# Fitting an antibody to a PIN domain surface

The site on this PIN domain-containing protein from Streptomycetaceae poses a mixed chemical problem. Leucines, isoleucines and methionines lie beside glycine-rich loops and a few charged residues. A binder must cover the nonpolar patches while leaving buried polar groups with hydrogen-bond partners.

Target sequence: MIILDTSAVTALASGHKALNALAVNVTASGDRLLVPALCLAQAEADHSGASRAVLGYPCTEVEPLGQIDAPAVGTMFRDGYGGIDTCHALYTALRRTGTGGMPILLTDDENRYPPGILAIGIDTPGMLGFH

Starting antibody Fv: VH: QVQLQQSGAELVKPGASVKLSCKASGYTSITDSFYWVKQRPGQGLEWIGEIILFLNIINFNEKFKSKATLTVDKSSSTAYMQLSSLTSEDSAVYYCTRSNDRIYWGQGTLVTVSA VL: DIQMTQSPASLSVSVGETVTITCRASENIIILLAWYQQKQGKSPQLLVYAASNLADGVPSRFSGSGSGTQYSLKINSLQSEDFGSYYCQHHDYKLSTFGGGTKLEIK

A model of the two together, with the target as the first chain:
Amino acid sequence: MIILDTSAVTALASGHKALNALAVNVTASGDRLLVPALCLAQAEADHSGASRAVLGYPCTEVEPLGQIDAPAVGTMFRDGYGGIDTCHALYTALRRTGTGGMPILLTDDENRYPPGILAIGIDTPGMLGFH
Amino acid sequence: QVQLQQSGAELVKPGASVKLSCKASGYTSITDSFYWVKQRPGQGLEWIGEIILFLNIINFNEKFKSKATLTVDKSSSTAYMQLSSLTSEDSAVYYCTRSNDRIYWGQGTLVTVSA
Amino acid sequence: DIQMTQSPASLSVSVGETVTITCRASENIIILLAWYQQKQGKSPQLLVYAASNLADGVPSRFSGSGSGTQYSLKINSLQSEDFGSYYCQHHDYKLSTFGGGTKLEIK
Repeated sequence: MIILDTSAVTALASGHKALNALAVNVTASGDRLLVPALCLAQAEADHSGASRAVLGYPCTEVEPLGQIDAPAVGTMFRDGYGGIDTCHALYTALRRTGTGGMPILLTDDENRYPPGILAIGIDTPGMLGFH
Repeated sequence: QVQLQQSGAELVKPGASVKLSCKASGYTSITDSFYWVKQRPGQGLEWIGEIILFLNIINFNEKFKSKATLTVDKSSSTAYMQLSSLTSEDSAVYYCTRSNDRIYWGQGTLVTVSA
Repeated sequence: DIQMTQSPASLSVSVGETVTITCRASENIIILLAWYQQKQGKSPQLLVYAASNLADGVPSRFSGSGSGTQYSLKINSLQSEDFGSYYCQHHDYKLSTFGGGTKLEIK
């Protein structure tokens, strides 16, 4: 399970080489890249056309913000876990970790997230190397 | 849907080693992990450690760091755990799990350490 | 290391009763908590993840709640198939810890 935060969505939309290679490999393996809805919204707000560019990759899937999830994300935002888009990414990772999975959250800044979350920098040398 | 098939029961002597296997079949992801759980008869669950496949990260419960060795053959989707220097305290059922958006458990492998 | 203190250790109850099992973490685990059911001779089965989300196929009589260091599993209107052992688990990418377990028995 791989989750893209706003910074990773923006980077993928802008042609980031390692993320492009990842998207190709994820597509070939039949896996998914999860894009939290609020991260997609923020990326589009920051850069017109970013959502269209990212959703053009077959492996991307939007994680919706539904009736149960919206209040939880709002509470995390009120409690100071970061911007509301960061909170949606964090919430998505917490839910997926709770199923016993080990989601990988891709970001330009690992320190944005609590230590219990597997957050990986998109520019970390070799970390997104494949095979 | 993932299915996990663990190797058969082991009867071994103190001081020996044993290598347990766990084969995953069905859909799997590059971000999956395998982890192992010990359960002694009539007792609770103990987490041993895990391998996170995408990053080749191996994490251990400190209690098991010198007891267990974890490996994976990615081409066959098979996880292995070797238990060394066996004692009667190692007699237990050992479960493997594989996790992605769901968690899957193997059927367990009984290890009996007897003189 | 994070310690998980689960209570009670055992419970003897009748079908139709409501039970609550609790789990206390030694530090804030930010809803990184799951509940498992284990029937004798079987593998554990996931009931609840991320403190409050029911796993697929789990009856609505099960519910999880809690945040920070305090978490609960509630079983409303207990059924005969609900007897067995229950475990909480904290799991982040570095460490996993199970609670000591709760054995739920027919009275």

All structures and binding effects described here were predicted by computation, not measured in a laboratory. Numbering runs sequentially along each chain and follows no antibody scheme. Each mutant was built on and compared with the template, the best design up to that point.

## Heavy-chain S99→L

With S99→L in CDR-H3, the modelled interaction became much weaker. Serine had hydrogen-bonded to the backbone of target G100. Leucine lay against G100 and G101 but had no hydroxyl, suggesting that nonpolar contact was a poor substitute for that bond.

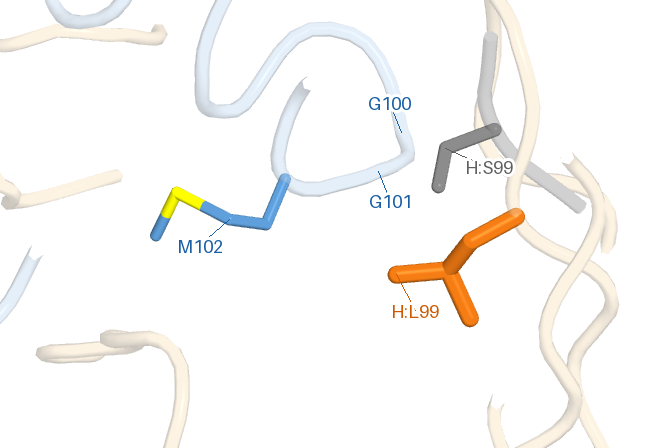
Heavy-chain S99→L beside target G100, G101 and M102, with the old side chain gray, the new one orange and target residues blue. Each close-up shows one of several predicted models, with close polar atoms joined by dashes; the text follows the consensus of the predictions, so the two can differ.

## Light-chain I31→D

The predicted effect of I31→D in CDR-L1 was negative. Isoleucine had rested on target L94, whereas aspartate found no lasting partner. A carboxylate is costly to strip of water, and a leucine neighbour offers little compensation.

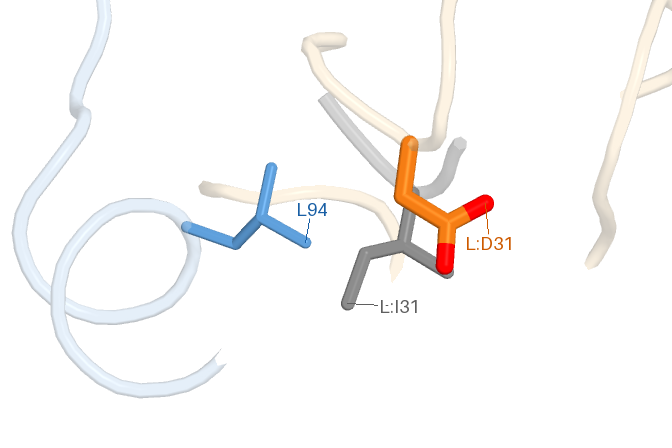
Light-chain I31→D near target L94.

## Heavy-chain S29→T

S29→T in CDR-H1 was far inferior by the score. Serine had hydrogen-bonded to target D31, and the mutant could not be placed reliably. Threonine keeps the hydroxyl, so its extra methyl may have disturbed the local geometry.

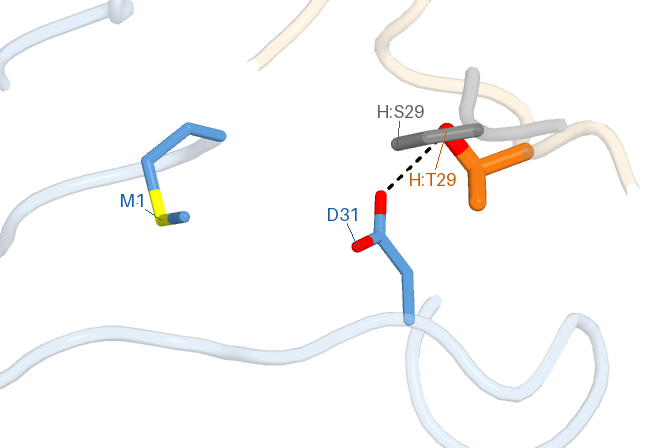
Heavy-chain S29→T with target M1 and D31.

## Light-chain Y93→R

Y93→R in CDR-L3 was expected to reduce affinity sharply. Tyrosine had covered target M102, I117 and L118. Arginine instead hydrogen-bonded to the backbone of target E110, P114 and I117, but the antibody shifted, and heavy-chain Y27 and T31 lost their hydrogen bonds. The new polar contacts apparently could not repay these losses.

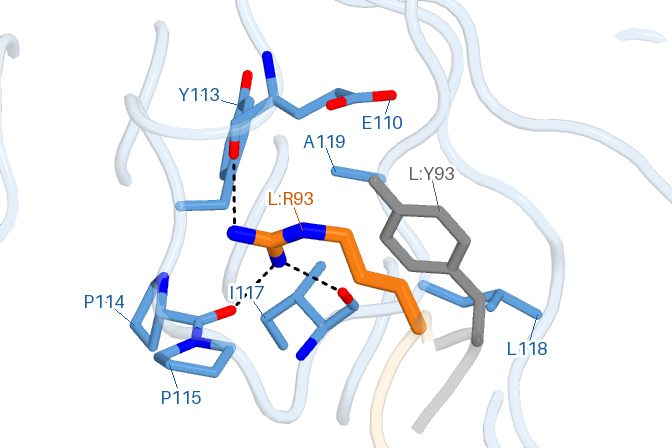
Light-chain Y93→R near target E110, P114, I117 and L118, with the old binder laid onto the new pose.

## Light-chain Y49→W/Y93→R

The pair Y49→W/Y93→R had a strongly negative predicted effect. Framework residue Y49 had lain against target R95, G98 and T99, but the mutant had no dependable binding mode. Since Y93→R was damaging alone, the tryptophan's contribution remained unknown.

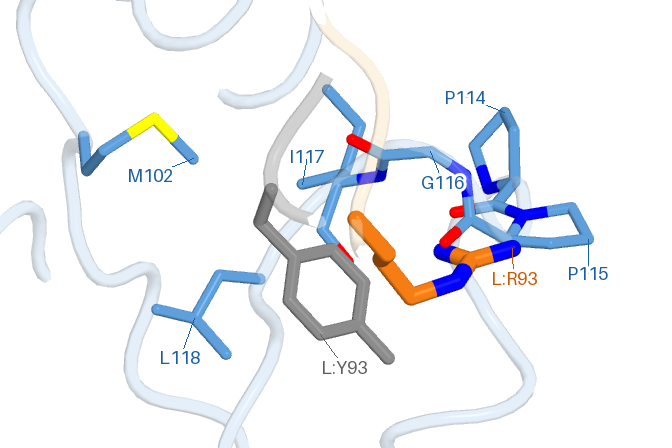
Light-chain Y93→R near target M102, I117 and L118, with the mutant laid onto the template's pose.

## Heavy-chain L55→I

L55→I in CDR-H2 weakened the modelled interaction greatly. Leucine had touched target I104, L118 and I120, while isoleucine kept only the latter two. These isomers are similarly hydrophobic, so branching closer to the backbone probably spoiled the fit.

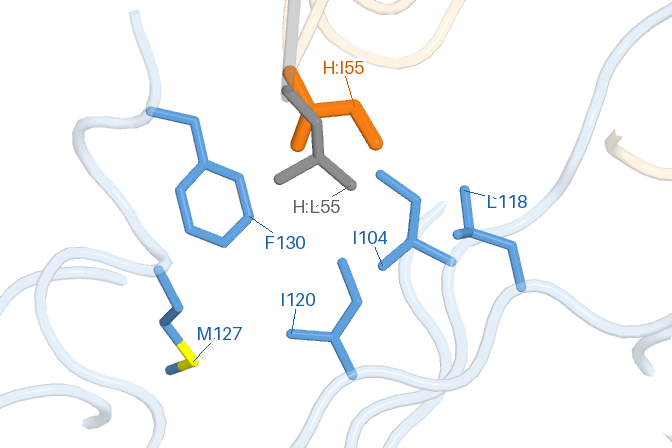
Heavy-chain L55→I among target I104, L118 and I120.

## Light-chain Y49→F/N53→M

By the score, Y49→F/N53→M was markedly inferior. Phenylalanine preserved the tyrosine's contacts, but methionine only grazed target R95, to which asparagine had hydrogen-bonded in CDR-L2. Light-chain A50 also lost contact with that arginine. The missing bond was a plausible cause, though neither mutation was tested alone.

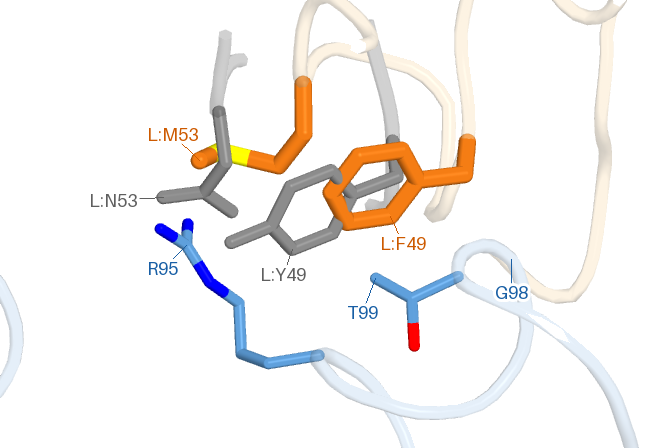
Light-chain Y49→F/N53→M beside target R95, G98 and T99.

## Light-chain L32→R

L32→R in CDR-L1 was expected to enhance affinity, and this mutant became the template. Leucine had contacted target L94 and T97. Arginine kept the L94 contact and added hydrogen bonds to the backbone of target P115 and G116. Its long stem and polar tip seemed suited to a spot where a nonpolar side chain adjoins backbone carbonyls.

Across the interface, heavy-chain T31 and S33 gained bonds to the backbone of target M1 and M102, respectively, and heavy-chain I30 met target S29.

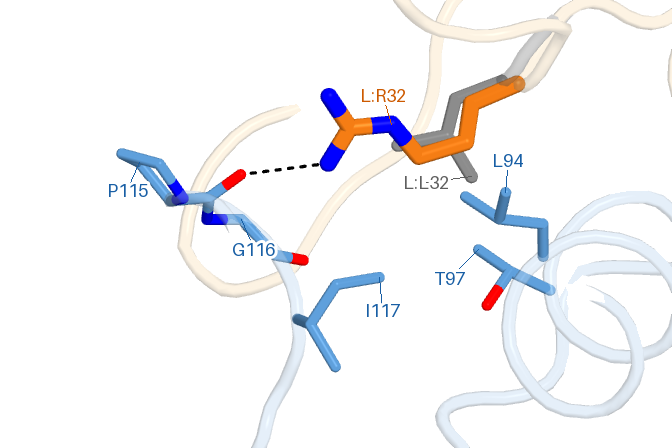
Light-chain L32→R with target L94, T97, P115 and G116.

## Heavy-chain I103→F / light-chain R32→H

The modelled interaction was far weaker with heavy-chain I103→F / light-chain R32→H. Isoleucine in CDR-H3 had touched target T99, but phenylalanine held no stable contact. Histidine stayed on target L94 without arginine's backbone bonds, and the antibody moved. Either mutation could have contributed.

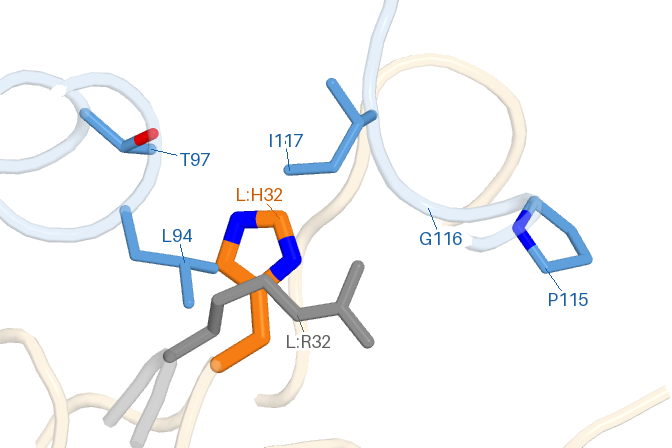
Light-chain R32→H near target L94, P115 and G116.

## Heavy-chain S99→T / light-chain R32→L

Combining heavy-chain S99→T / light-chain R32→L had a negative predicted effect. In this template, serine bonded to the backbone of both target G100 and G101, and threonine kept only the G100 bond. Leucine regained target T97 but gave up the bonds to P115 and G116. Both sites lost polar contacts, so the cost could not be assigned to one.

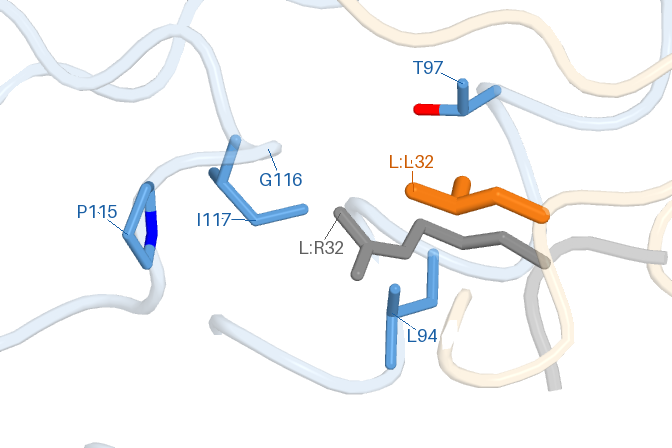
Light-chain R32→L beside target L94, T97, P115 and G116.

## Light-chain A50→Q/H91→Y

A large drop in affinity was expected from A50→Q/H91→Y. Alanine in CDR-L2 had sat against target R95, and histidine in CDR-L3 against target G100 and M102. No trustworthy pose emerged. Both replacements were larger, making crowding a possible explanation.

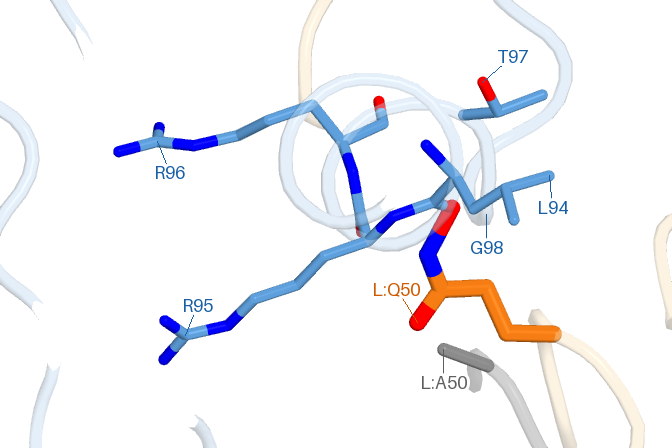
Light-chain A50→Q near target L94, R95 and T97.

## Heavy-chain F54→S

F54→S in CDR-H2 proved far inferior by the score. The ring had nestled among target I2, L22 and I104, whereas serine merely brushed target I104 and G129. A small polar side chain presumably left this hydrophobic patch poorly covered.

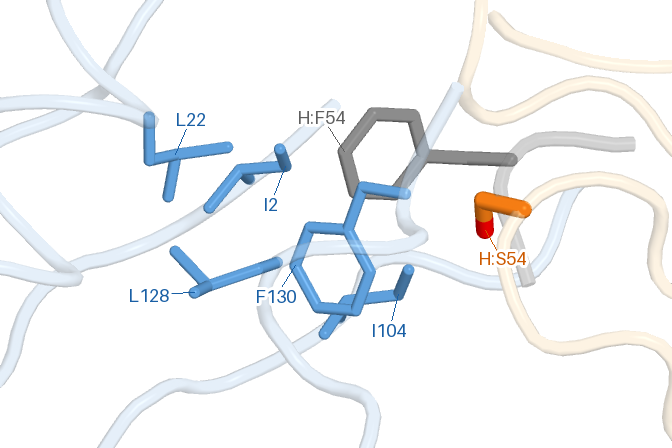
Heavy-chain F54→S among target I2, L22 and I104.

## Light-chain R32→H

On its own, R32→H had a strongly negative predicted effect. Arginine had spanned from target L94 to the P115 and G116 backbone, but the mutant's placement was uncertain. Histidine was probably too short to bridge both. This mutation could therefore have accounted for the earlier decline alongside heavy-chain I103→F.

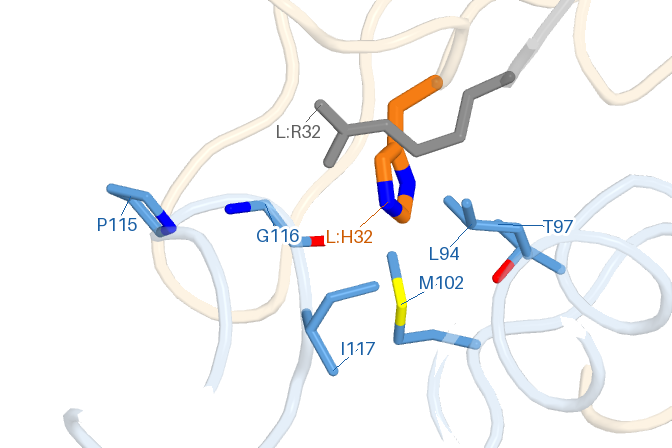
Light-chain R32→H with target L94, M102, P115 and G116.

## Heavy-chain S99→Y/I103→L

S99→Y/I103→L made the modelled interaction weaker. Leucine retained isoleucine's contact with target T99, while tyrosine lay against target G100 and G101 without serine's hydrogen bonds. Lost bonding again seemed relevant, although the mutations were not separated. Bulk alone was an unlikely explanation, since the smaller leucine at heavy-chain 99 had caused a larger drop in the starting design.

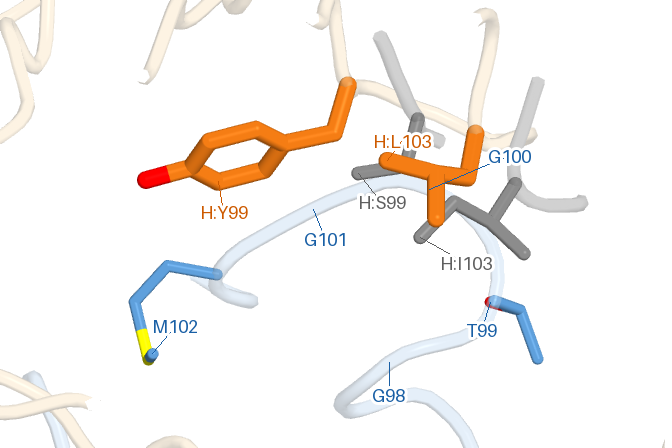
Heavy-chain S99→Y/I103→L along target T99, G100 and G101.

## Heavy-chain Y35→H / light-chain Y93→R

Heavy-chain Y35→H / light-chain Y93→R was expected to reduce affinity substantially. Y35 in CDR-H1 had touched target G100, while Y93 had covered target M102, G116 and L118 and shared a backbone bond with G116. The mutant yielded no convincing pose. Every mutant carrying Y93→R had fared poorly, so little could be inferred about the histidine.

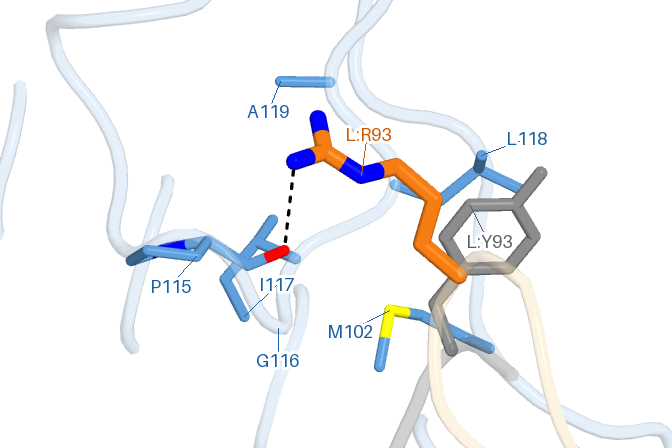
Light-chain Y93→R beside target M102, G116, I117 and L118.

## Light-chain I30→L/L95→R

I30→L/L95→R was superior by the score, and both mutations entered the template. Leucine in CDR-L1 kept isoleucine's contacts with target Y81 and L94 but lost P114. Light-chain position 95, in CDR-L3, made no consistent target contact before or after. Light-chain R32 gained target T97, while several contacts elsewhere disappeared. These changes did not clearly explain the gain or show which mutation produced it.

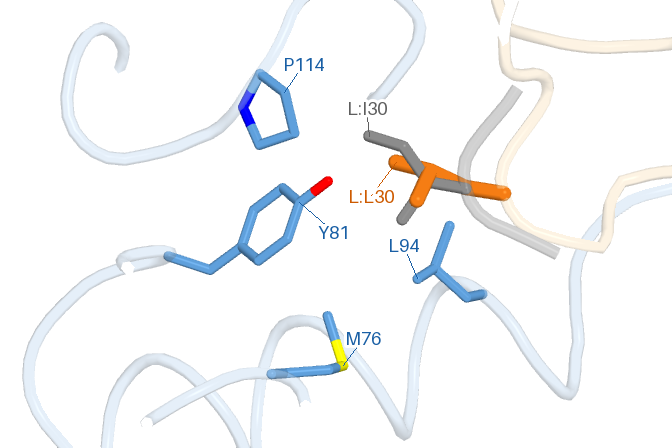
Light-chain I30→L near target Y81, L94 and P114.

## Light-chain R32→L

With R32→L alone, the modelled interaction weakened sharply. Leucine kept arginine's contacts with target L94 and T97 and added M102, but lost the hydrogen bond to the G116 backbone. Light-chain Y93 lost its bond to G116 too. Extra nonpolar contact apparently could not replace this anchoring.

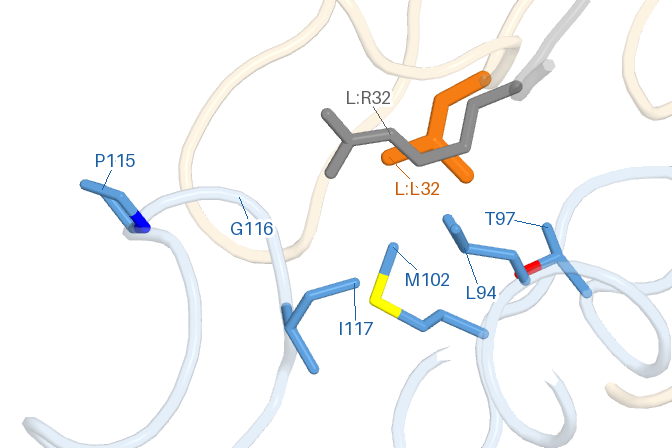
Light-chain R32→L among target L94, T97, M102 and G116.

## The final design

The best design carried light-chain I30→L/L32→R/L95→R with an unchanged heavy chain. It was far superior to the start by the score, and its interface was predicted with confidence.

Final sequence: VH: QVQLQQSGAELVKPGASVKLSCKASGYTSITDSFYWVKQRPGQGLEWIGEIILFLNIINFNEKFKSKATLTVDKSSSTAYMQLSSLTSEDSAVYYCTRSNDRIYWGQGTLVTVSA VL: DIQMTQSPASLSVSVGETVTITCRASENILIRLAWYQQKQGKSPQLLVYAASNLADGVPSRFSGSGSGTQYSLKINSLQSEDFGSYYCQHHDYKRSTFGGGTKLEIK

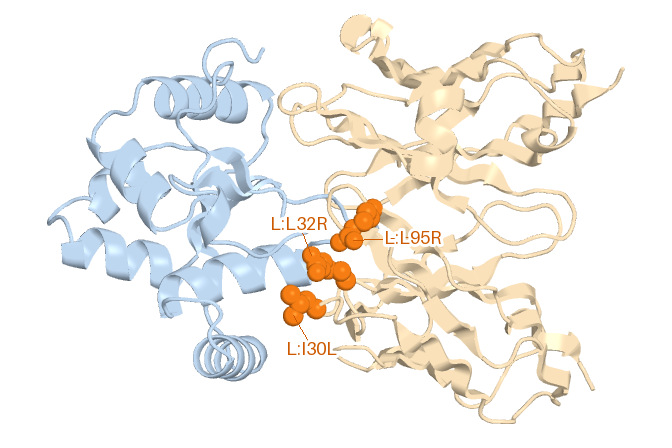
The whole final complex, with the target pale blue, the binder pale orange and side chains that differ from the start as orange spheres.

## What this target wants from a binder

The predictions favor well-fitted hydrophobic side chains over the target's nonpolar patches. Heavy-chain F54 and L55 covered target I104, I120, M127 and F130 in the final model. Light-chain L30 and I31 covered target L94, and aromatic light-chain Y93 covered target M102, I117 and L118.

They also favor precisely placed hydrogen-bond donors. Arginine at light-chain 32, the only improvement traced to a single mutation, linked target L94 to the G116 backbone. Serine was preferred at heavy-chain 29, facing target D31, and at heavy-chain 99, although the latter's bonds to the glycine loop appeared only in earlier templates.

The predictions argue against charge at light-chain 31 or 93, shorter side chains at light-chain 32, and a small polar residue at heavy-chain 54. Even conservative swaps deserve caution, as heavy-chain S29→T and L55→I each carried a large predicted cost.